# Mutations in a nanobody designed against a Penaeus MSS4-like protein

The site on this target, a putative MSS4-like guanine nucleotide exchange factor from Penaeus, poses a mixed chemical problem. Aromatic and aliphatic side chains lie among acidic ones, next to a strand with backbone groups available for pairing. A binder must cover the nonpolar surface while accommodating the polar groups around it.

Target sequence: MADTNCLVREGQNSCVVKCIHCESRVLSPQSATFLSQSHALPTPTQPKDQPSPNTEDLGEWWVVDDMFTFDNIGFSHTVGSTKYLVCADCERGPVGWHDNTTKKSYVALARVKHT

Starting nanobody: QVKLEESGGGSVQAGGSLRLSCAASGHTSSRYEMGWFRQVPGKEREGVARIKSSDGSTWYADSVRDRFTISQDNAKNTVYLQMNSLKLEDTAIYYCTLKPIYDGDIIILKRVWGQGTQVTVSS

Predicted complex (target, then binder):
Amino acid sequence: MADTNCLVREGQNSCVVKCIHCESRVLSPQSATFLSQSHALPTPTQPKDQPSPNTEDLGEWWVVDDMFTFDNIGFSHTVGSTKYLVCADCERGPVGWHDNTTKKSYVALARVKHT
Amino acid sequence: QVKLEESGGGSVQAGGSLRLSCAASGHTSSRYEMGWFRQVPGKEREGVARIKSSDGSTWYADSVRDRFTISQDNAKNTVYLQMNSLKLEDTAIYYCTLKPIYDGDIIILKRVWGQGTQVTVSS
Repeated sequence: MADTNCLVREGQNSCVVKCIHCESRVLSPQSATFLSQSHALPTPTQPKDQPSPNTEDLGEWWVVDDMFTFDNIGFSHTVGSTKYLVCADCERGPVGWHDNTTKKSYVALARVKHT
Repeated sequence: QVKLEESGGGSVQAGGSLRLSCAASGHTSSRYEMGWFRQVPGKEREGVARIKSSDGSTWYADSVRDRFTISQDNAKNTVYLQMNSLKLEDTAIYYCTLKPIYDGDIIILKRVWGQGTQVTVSS
């Protein structure tokens, strides 16, 4: 994992955020706010016949207040009060989550590429 | 399929002006943003100007503020970039972009790019 101090400048992303798999541009520099907070996110690979998704606790996020801030992103169907973020081009993810109550989106640093 | 057609590029001396146009076709969203990025070979594309369809609000990069003006004709799905007081540093390939939002239970936001038009500023 890249050193978070190198990725954050004045509380914002210093680099372009891209899909790990297809290089689709997700966020431009200085467009999202860094947040350190534990939150569970479903793993990219899910067992087929499980009653609930496997999740992973992730602790570092790019917070996005306005969906027009994204260059490319997909929002899943709603699950409870949440939508999940996926790559708009290759559809892989989840790379983050969206809170339908606050309208904020959270992109996991561990699920994206920084360049 | 969404398509973007740029026009108006070319060569001009420093201090001169150019006007770029971009017509969008094939999209159905009432909520979208159009704009311009530029790219110097070997560097990442950088944003230049953007305008939202809904309220006409604009954004400009600091390097072009007060020299470039973006405007739109929503009836024609067309945006214009008036570039005044051009500098050598403005030389780049300029790409029109469109970012439609398709609202529903599943939401897709995906930037569409034009083929690019060369702007060359000479001394």

Structures and mutational effects alike come from computational prediction, not measurement. Residues are numbered sequentially along each chain, without an antibody numbering scheme. The starting nanobody engages mainly through CDR3, which pairs with the backbone of target Asp71, Ile73 and Phe75. Each variant is built on, and compared with, the baseline, meaning the best design so far.

1. Under G104Y, in CDR3, predicted binding to the target is far worse. Gly104 only grazes target Lys83, and the variant yields no reliable complex to inspect. Glycine permits backbone angles that tyrosine disfavors, so the loop may need it to turn. The baseline is unchanged.

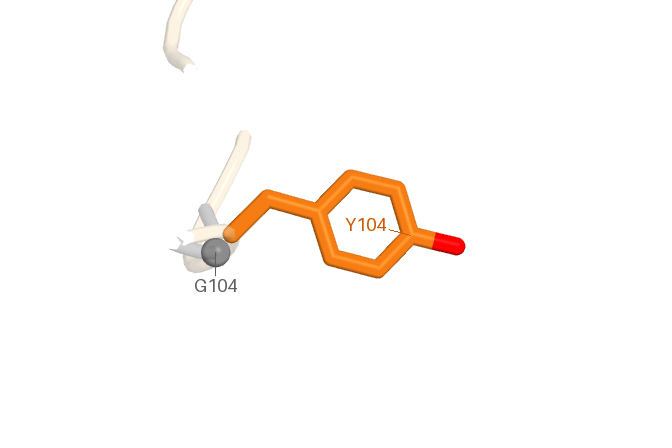
G104Y, with no target residue near enough to draw; close-ups show the old side chain in gray, the new in orange and target residues in blue. Only one of the repeated predictions is pictured each time, with dashes for its possible hydrogen bonds; the text goes by what most predictions agree on, which may be fewer bonds.

2. Incorporating Y32N in CDR1 and I106T in CDR3 is predicted to reduce affinity sharply. In the baseline, Tyr32 brushes target Phe68 and Ile106 rests against target His77. Both replacements are smaller and more polar, but the variant cannot be placed with confidence and their effects cannot be separated. Neither is kept.

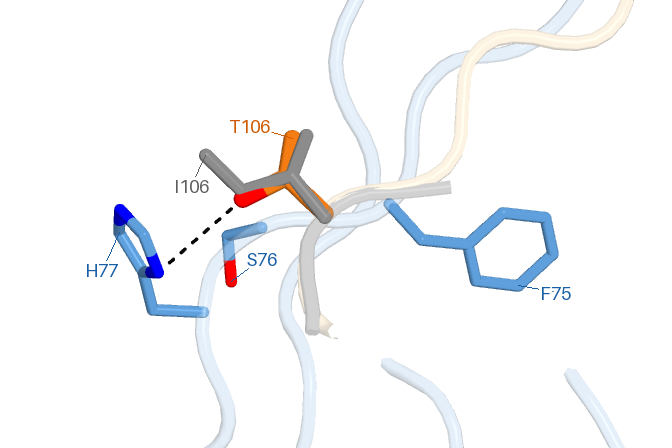
I106T with target Phe75, Ser76 and His77.

3. Against the target, the I108L form is predicted to perform worse than the baseline. Ile108, in CDR3, lightly touches target Ile73 and Gly74, whereas leucine packs against target Ala88. Meanwhile, binder Asp105 loses hydrogen bonds to target Thr78 and Lys83. Removing the β-branch, which favors an extended backbone, may unsettle the loop. Ile108 stays.

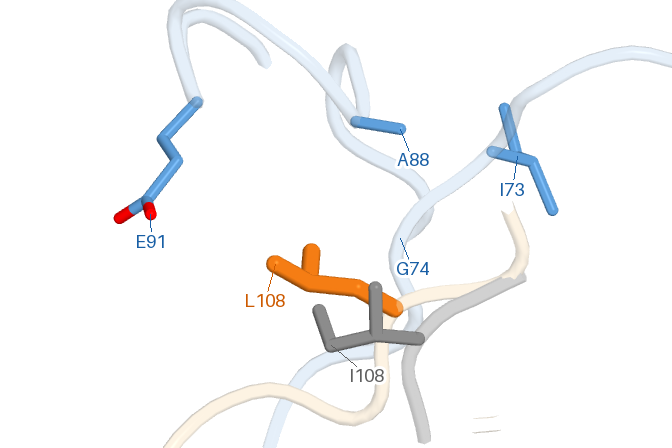
I108L with target Ile73, Gly74, Ala88 and Glu91.

4. Introducing I107L, in CDR3, is expected to lower binding. Leucine keeps the backbone hydrogen bond with target Phe75 but gives up isoleucine's packing against that residue and target Met67. Binder Asp105 also loses contact with target His77 and Thr78. Side-chain shape appears to matter in this arrangement of the loop, and Ile107 is retained.

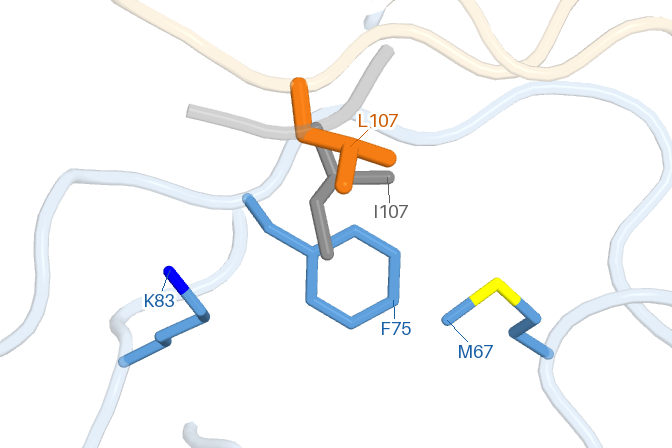
I107L with target Met67, Phe75 and Lys83.

5. In the modelled complex, the L109V variant binds more favorably than the baseline. This CDR3 position keeps its backbone pairing with target Ile73, while its side chain moves from target Met67 to Phe70 and Ile73. Compact, β-branched valine plausibly suits the paired strand, even though binder Lys52 loses its contacts with target Asp66 and Phe68. L109V enters the baseline.

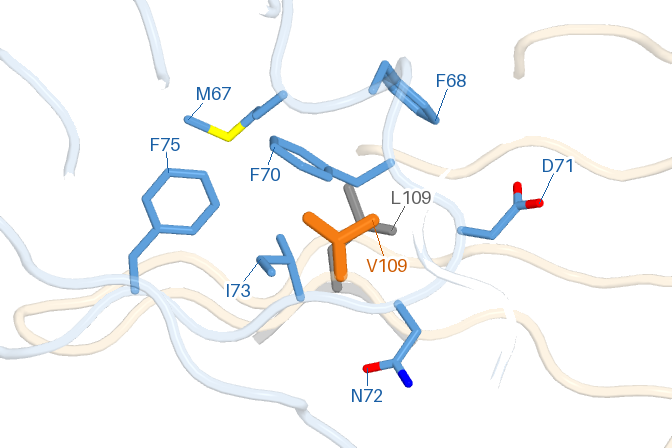
L109V with target Met67, Phe68, Phe70, Asp71, Asn72, Ile73 and Phe75.

6. Under I107F, predicted binding is much worse. Phenylalanine preserves the backbone bond to target Phe75 and the packing on target Met67 and Phe75, and also reaches target Lys83. These contacts do not explain the decline, although the ring may be too bulky to fit comfortably. The mutation is dropped.

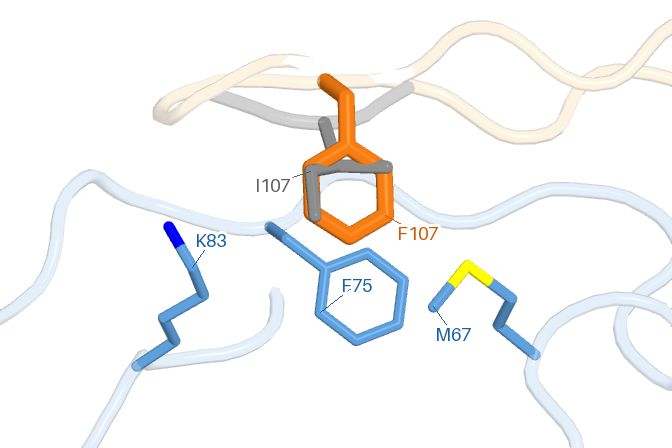
I107F with target Met67, Phe75 and Lys83.

7. Incorporating K99V, in CDR3, is predicted to boost affinity. Lys99 forms a salt bridge with target Asp71 and hydrogen bonds to the backbone of target Phe68 and Phe70. Valine keeps only the packing on Phe68, while binder Lys52 regains its contacts with target Asp66 and Phe68. The cost of stripping water from lysine's charge may have outweighed its polar bonds. K99V is carried forward.

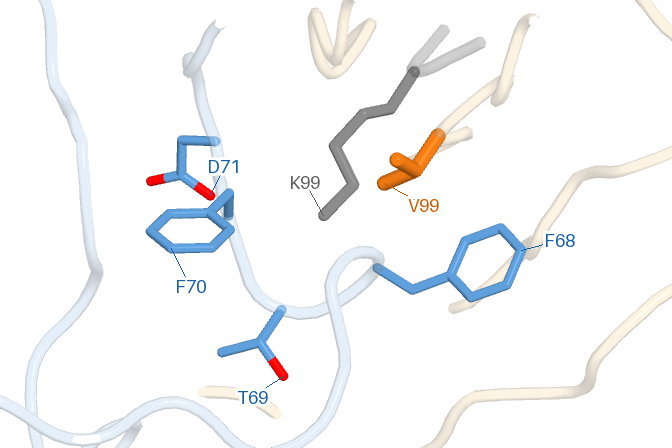
K99V with target Phe68, Thr69, Phe70 and Asp71.

8. The R111Y form is predicted to perform far worse than the baseline. Arg111, in CDR3, hydrogen-bonds to the backbone of target Phe68, Thr69 and Phe70, and engages target Asp71 through both backbone pairing and a salt bridge. Tyrosine retains only the bond to Phe68. A single hydroxyl probably cannot replace a charged group with several hydrogen-bond donors, and Arg111 remains.

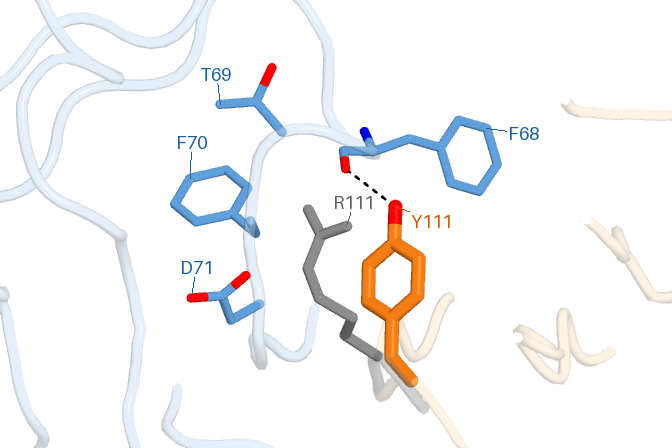
R111Y with target Phe68, Thr69, Phe70 and Asp71.

9. Introducing E33K, in CDR1, is expected to lower binding substantially. Lysine turns a like-charge approach to target Asp66 into a salt bridge and still packs on target Phe68, so the local contacts do not account for the result. Binder Arg111 loses its bond to target Thr69, and another positive charge near binder Lys52 may be unfavorable. Glu33 is kept.

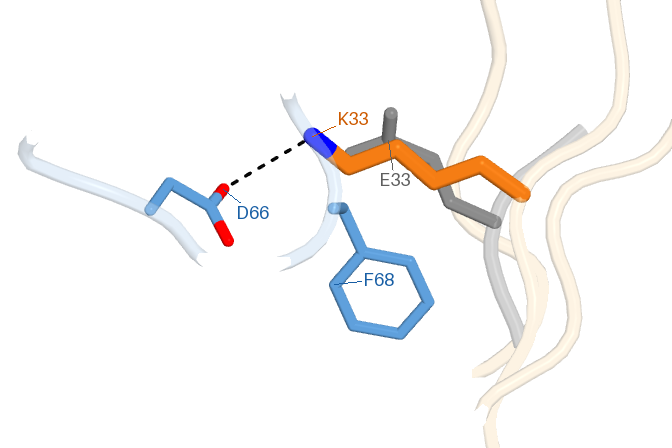
E33K with target Asp66 and Phe68.

10. In the model, the variant with I101F and D105Y, both in CDR3, binds far less favorably than the baseline. Phe101 packs on target Met67 and Phe68, as isoleucine does. Tyr105 stays against target His77 but lacks the backbone hydrogen bond to target Lys83, and binder Ile107 leaves Met67. Either ring could crowd the loop, and both are discarded.

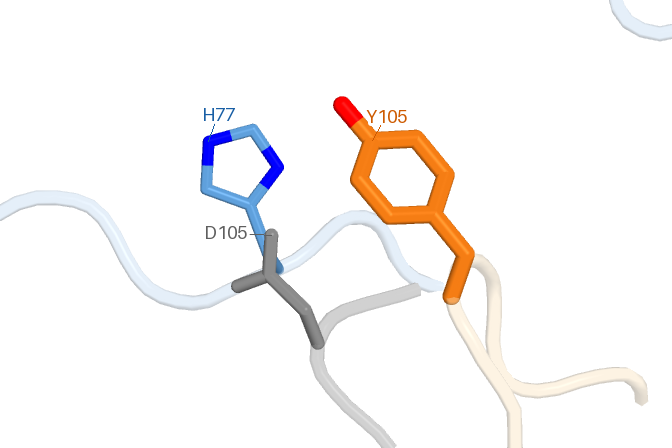
D105Y with target His77, the old binder laid onto the new pose.

11. Under V109E, predicted binding is far worse. Val109 lies against target Phe70 and Ile73, and no dependable pose emerges with glutamate. Burying a carboxylate among these nonpolar side chains would probably be costly. Val109 stays.

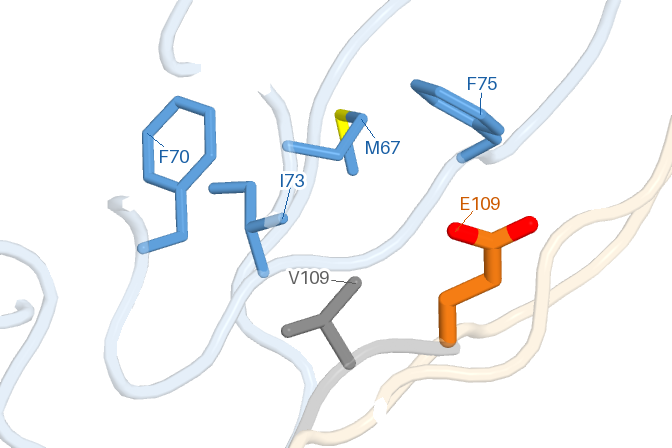
V109E with target Met67, Phe70, Ile73 and Phe75.

12. Incorporating S53A in CDR2 and P100A in CDR3 is predicted to increase affinity. Neither position contacts the target consistently, before or after. Elsewhere, binder Ile106, Ile108 and Val109 gain packing on target Ser76, Ala88 and Met67, respectively, while binder Asp105 loses its contacts and Ile107 leaves Met67. The benefit seems indirect, perhaps from resettling of the loop, and cannot be assigned to either mutation. Both join the baseline.

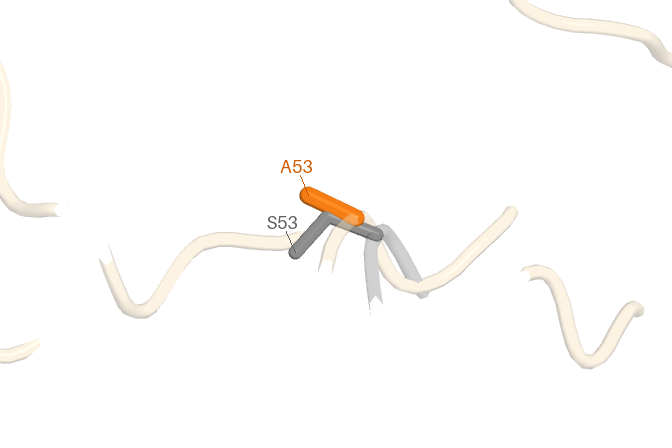
S53A, with no target residue near enough to draw.

13. The form combining V99F and V109E is predicted to perform much worse than the baseline. The pose shifts, with Phe99 spreading over target Met67, Phe68, Ile73 and Phe75. Glu109 forms a salt bridge with target Lys83 and pairs with the backbone of Phe75 in place of Ile73. This slippage fits the earlier intolerance of glutamate, but the share due to Phe99 is unknown. Neither is adopted.

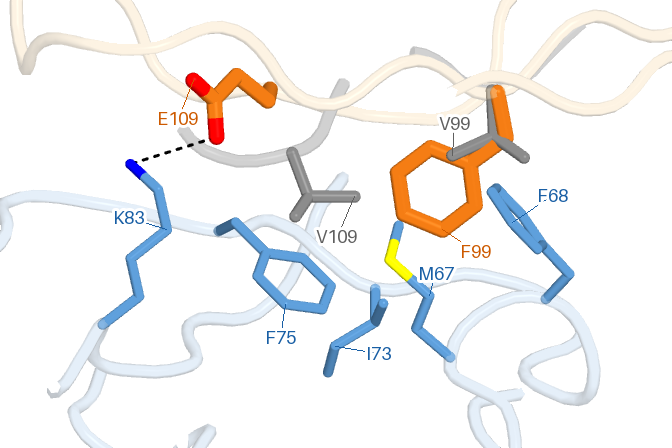
V109E and V99F with target Met67, Phe68, Ile73, Phe75 and Lys83, the old binder laid onto the new pose.

14. Introducing I108V is expected to leave binding essentially intact. Packing on target Ala88 gives way to glancing contact with target Ile73, Gly74 and Ala88. Valine preserves the β-branch that leucine lacks, suggesting that branching matters more here than reach. With no gain, the baseline stands.

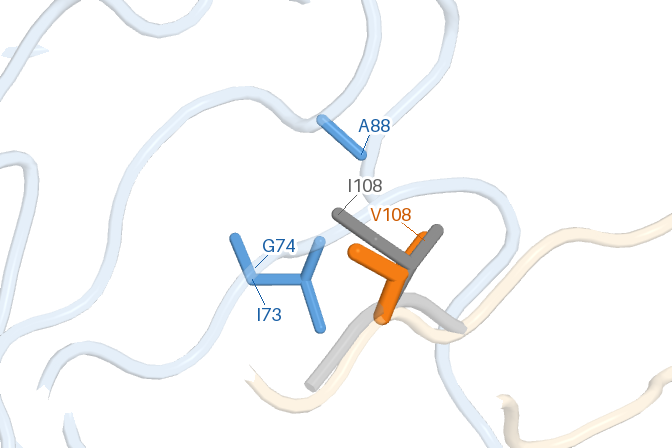
I108V with target Ile73, Gly74 and Ala88.

15. In the modelled complex, the variant with K52N in CDR2 and K110N in CDR3 binds about as favorably as the baseline. The lysines' salt bridges to target Asp66 and Asp89, respectively, both disappear. Asn52 just touches target Phe68, and Asn110 hydrogen-bonds to target Asn72. The bridges may contribute little, or the new bond may compensate. Both lysines remain.

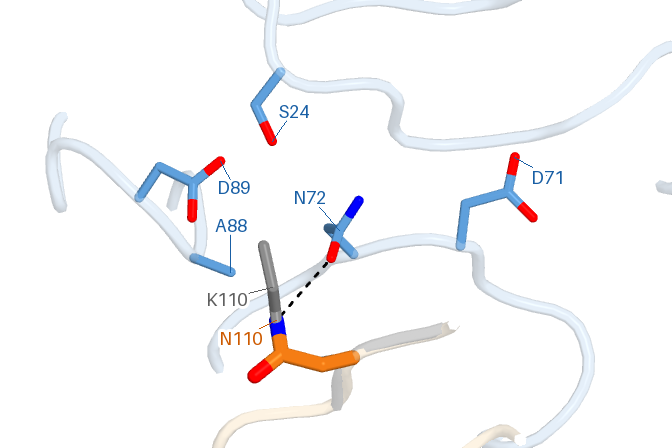
K110N with target Ser24, Asp71, Asn72, Ala88 and Asp89.

16. Under I107L, now on the updated baseline, predicted binding is about the same. Both isomers pack on target Phe75 and pair with its backbone. Unlike in variant 4, Ile107 has no packing on target Met67 to lose, which may explain the tolerance. The baseline keeps isoleucine.

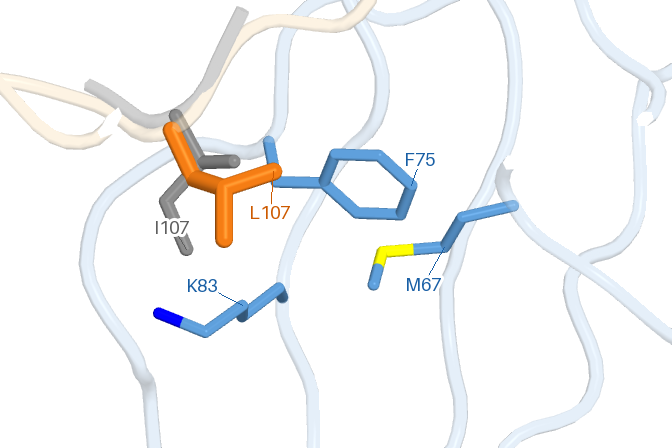
I107L with target Met67, Phe75 and Lys83.

17. Incorporating K52I and I106F is predicted to reduce affinity. Ile52 retains packing on target Phe68 but cannot bridge to target Asp66. Phe106 adds target Gly74 and Val86 to its existing contacts with Phe75 and Ser76, while binder Ile108 and Val109 lose packing on target Ala88 and Phe75, respectively. The ring may displace its neighbors, though K52I could also be responsible. Neither is kept.

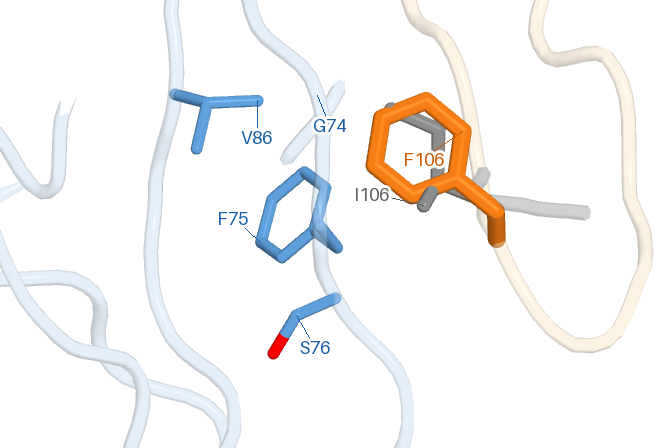
I106F with target Gly74, Phe75, Ser76 and Val86.

18. The E33W form is predicted to perform far worse than the baseline. Tryptophan removes the like-charge approach to target Asp66 and still packs on target Phe68, but binder Lys52 loses contact with both. As with E33K, relieving the apparent repulsion brings no benefit, perhaps because glutamate helps organize nearby binder side chains. Glu33 stays.

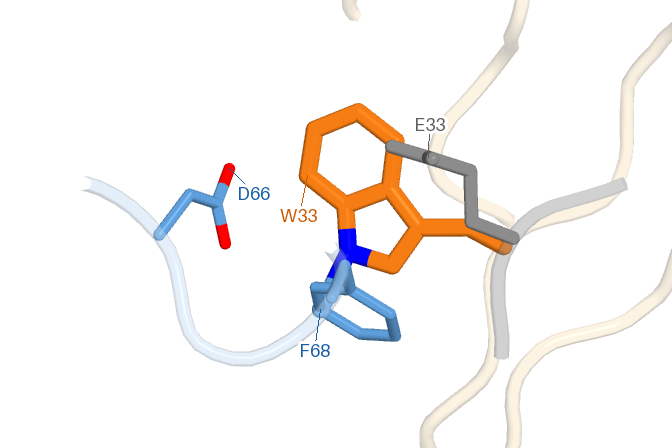
E33W with target Asp66 and Phe68.

19. Introducing V99M is expected to lower binding. Methionine reaches target Met67 as well as Phe68, and binder Arg50 replaces Lys52 as the partner of target Asp66. However, binder Ile106 and Ile107 lose packing on target Ser76 and Phe75, respectively. A long, flexible side chain seems to seat CDR3 less well than valine, which is retained.

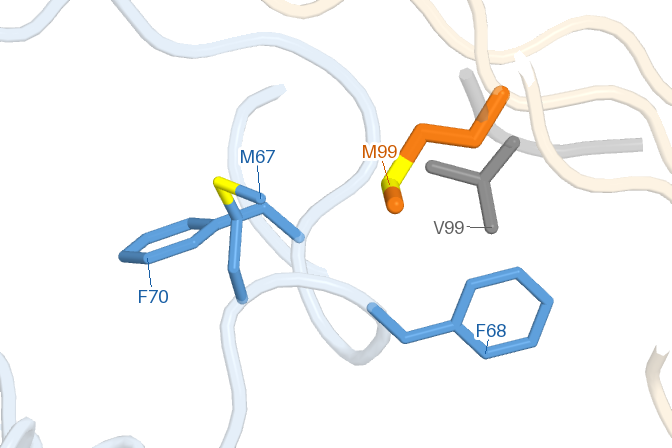
V99M with target Met67, Phe68 and Phe70.

The best design carries S53A, K99V, P100A and L109V. Its interface is modelled with confidence, and it is predicted to bind far better than the starting nanobody.

Final nanobody: QVKLEESGGGSVQAGGSLRLSCAASGHTSSRYEMGWFRQVPGKEREGVARIKASDGSTWYADSVRDRFTISQDNAKNTVYLQMNSLKLEDTAIYYCTLVAIYDGDIIIVKRVWGQGTQVTVSS

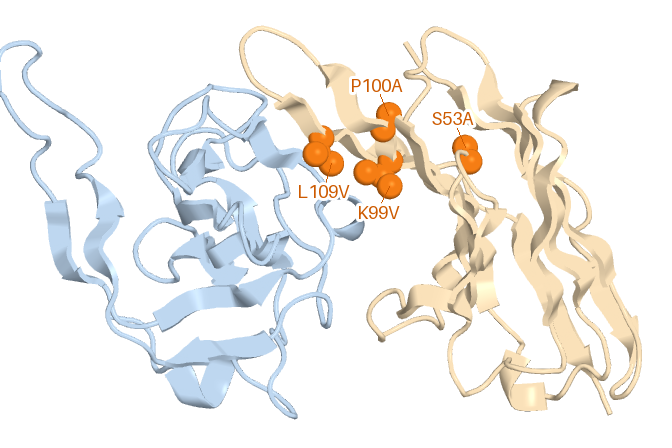
The final complex, with the target in pale blue, the binder in pale orange and side chains that differ from the start as orange spheres.

For this target, the predictions favor a CDR3 whose residues 107, 109 and 111 pair with the backbone of target Phe75, Ile73 and Asp71, respectively. Compact aliphatic side chains suit the nonpolar surface: binder Val99 on target Phe68, Ile101 on target Met67 and Phe68, and Val109 on target Met67, Ile73 and Phe75. In the final background, binder position 107 accepts isoleucine or leucine, and position 108 isoleucine or valine. The alanines at 53 and 100 are supported only as a pair.

Among the binder's charged residues, the predictions favor keeping Arg111, with its bonds to target Phe68, Thr69 and Asp71, and Glu33, despite its proximity to target Asp66. Lys52 and Lys110 can be exchanged together for asparagine at little predicted cost. The models disfavor replacing Gly104 with tyrosine, placing an acid at 109, using long side chains at 99, and enlarging CDR3 residues into aromatic rings, although several rings were tested only alongside another mutation. An added contact or salt bridge is not in itself a reason to expect tighter binding.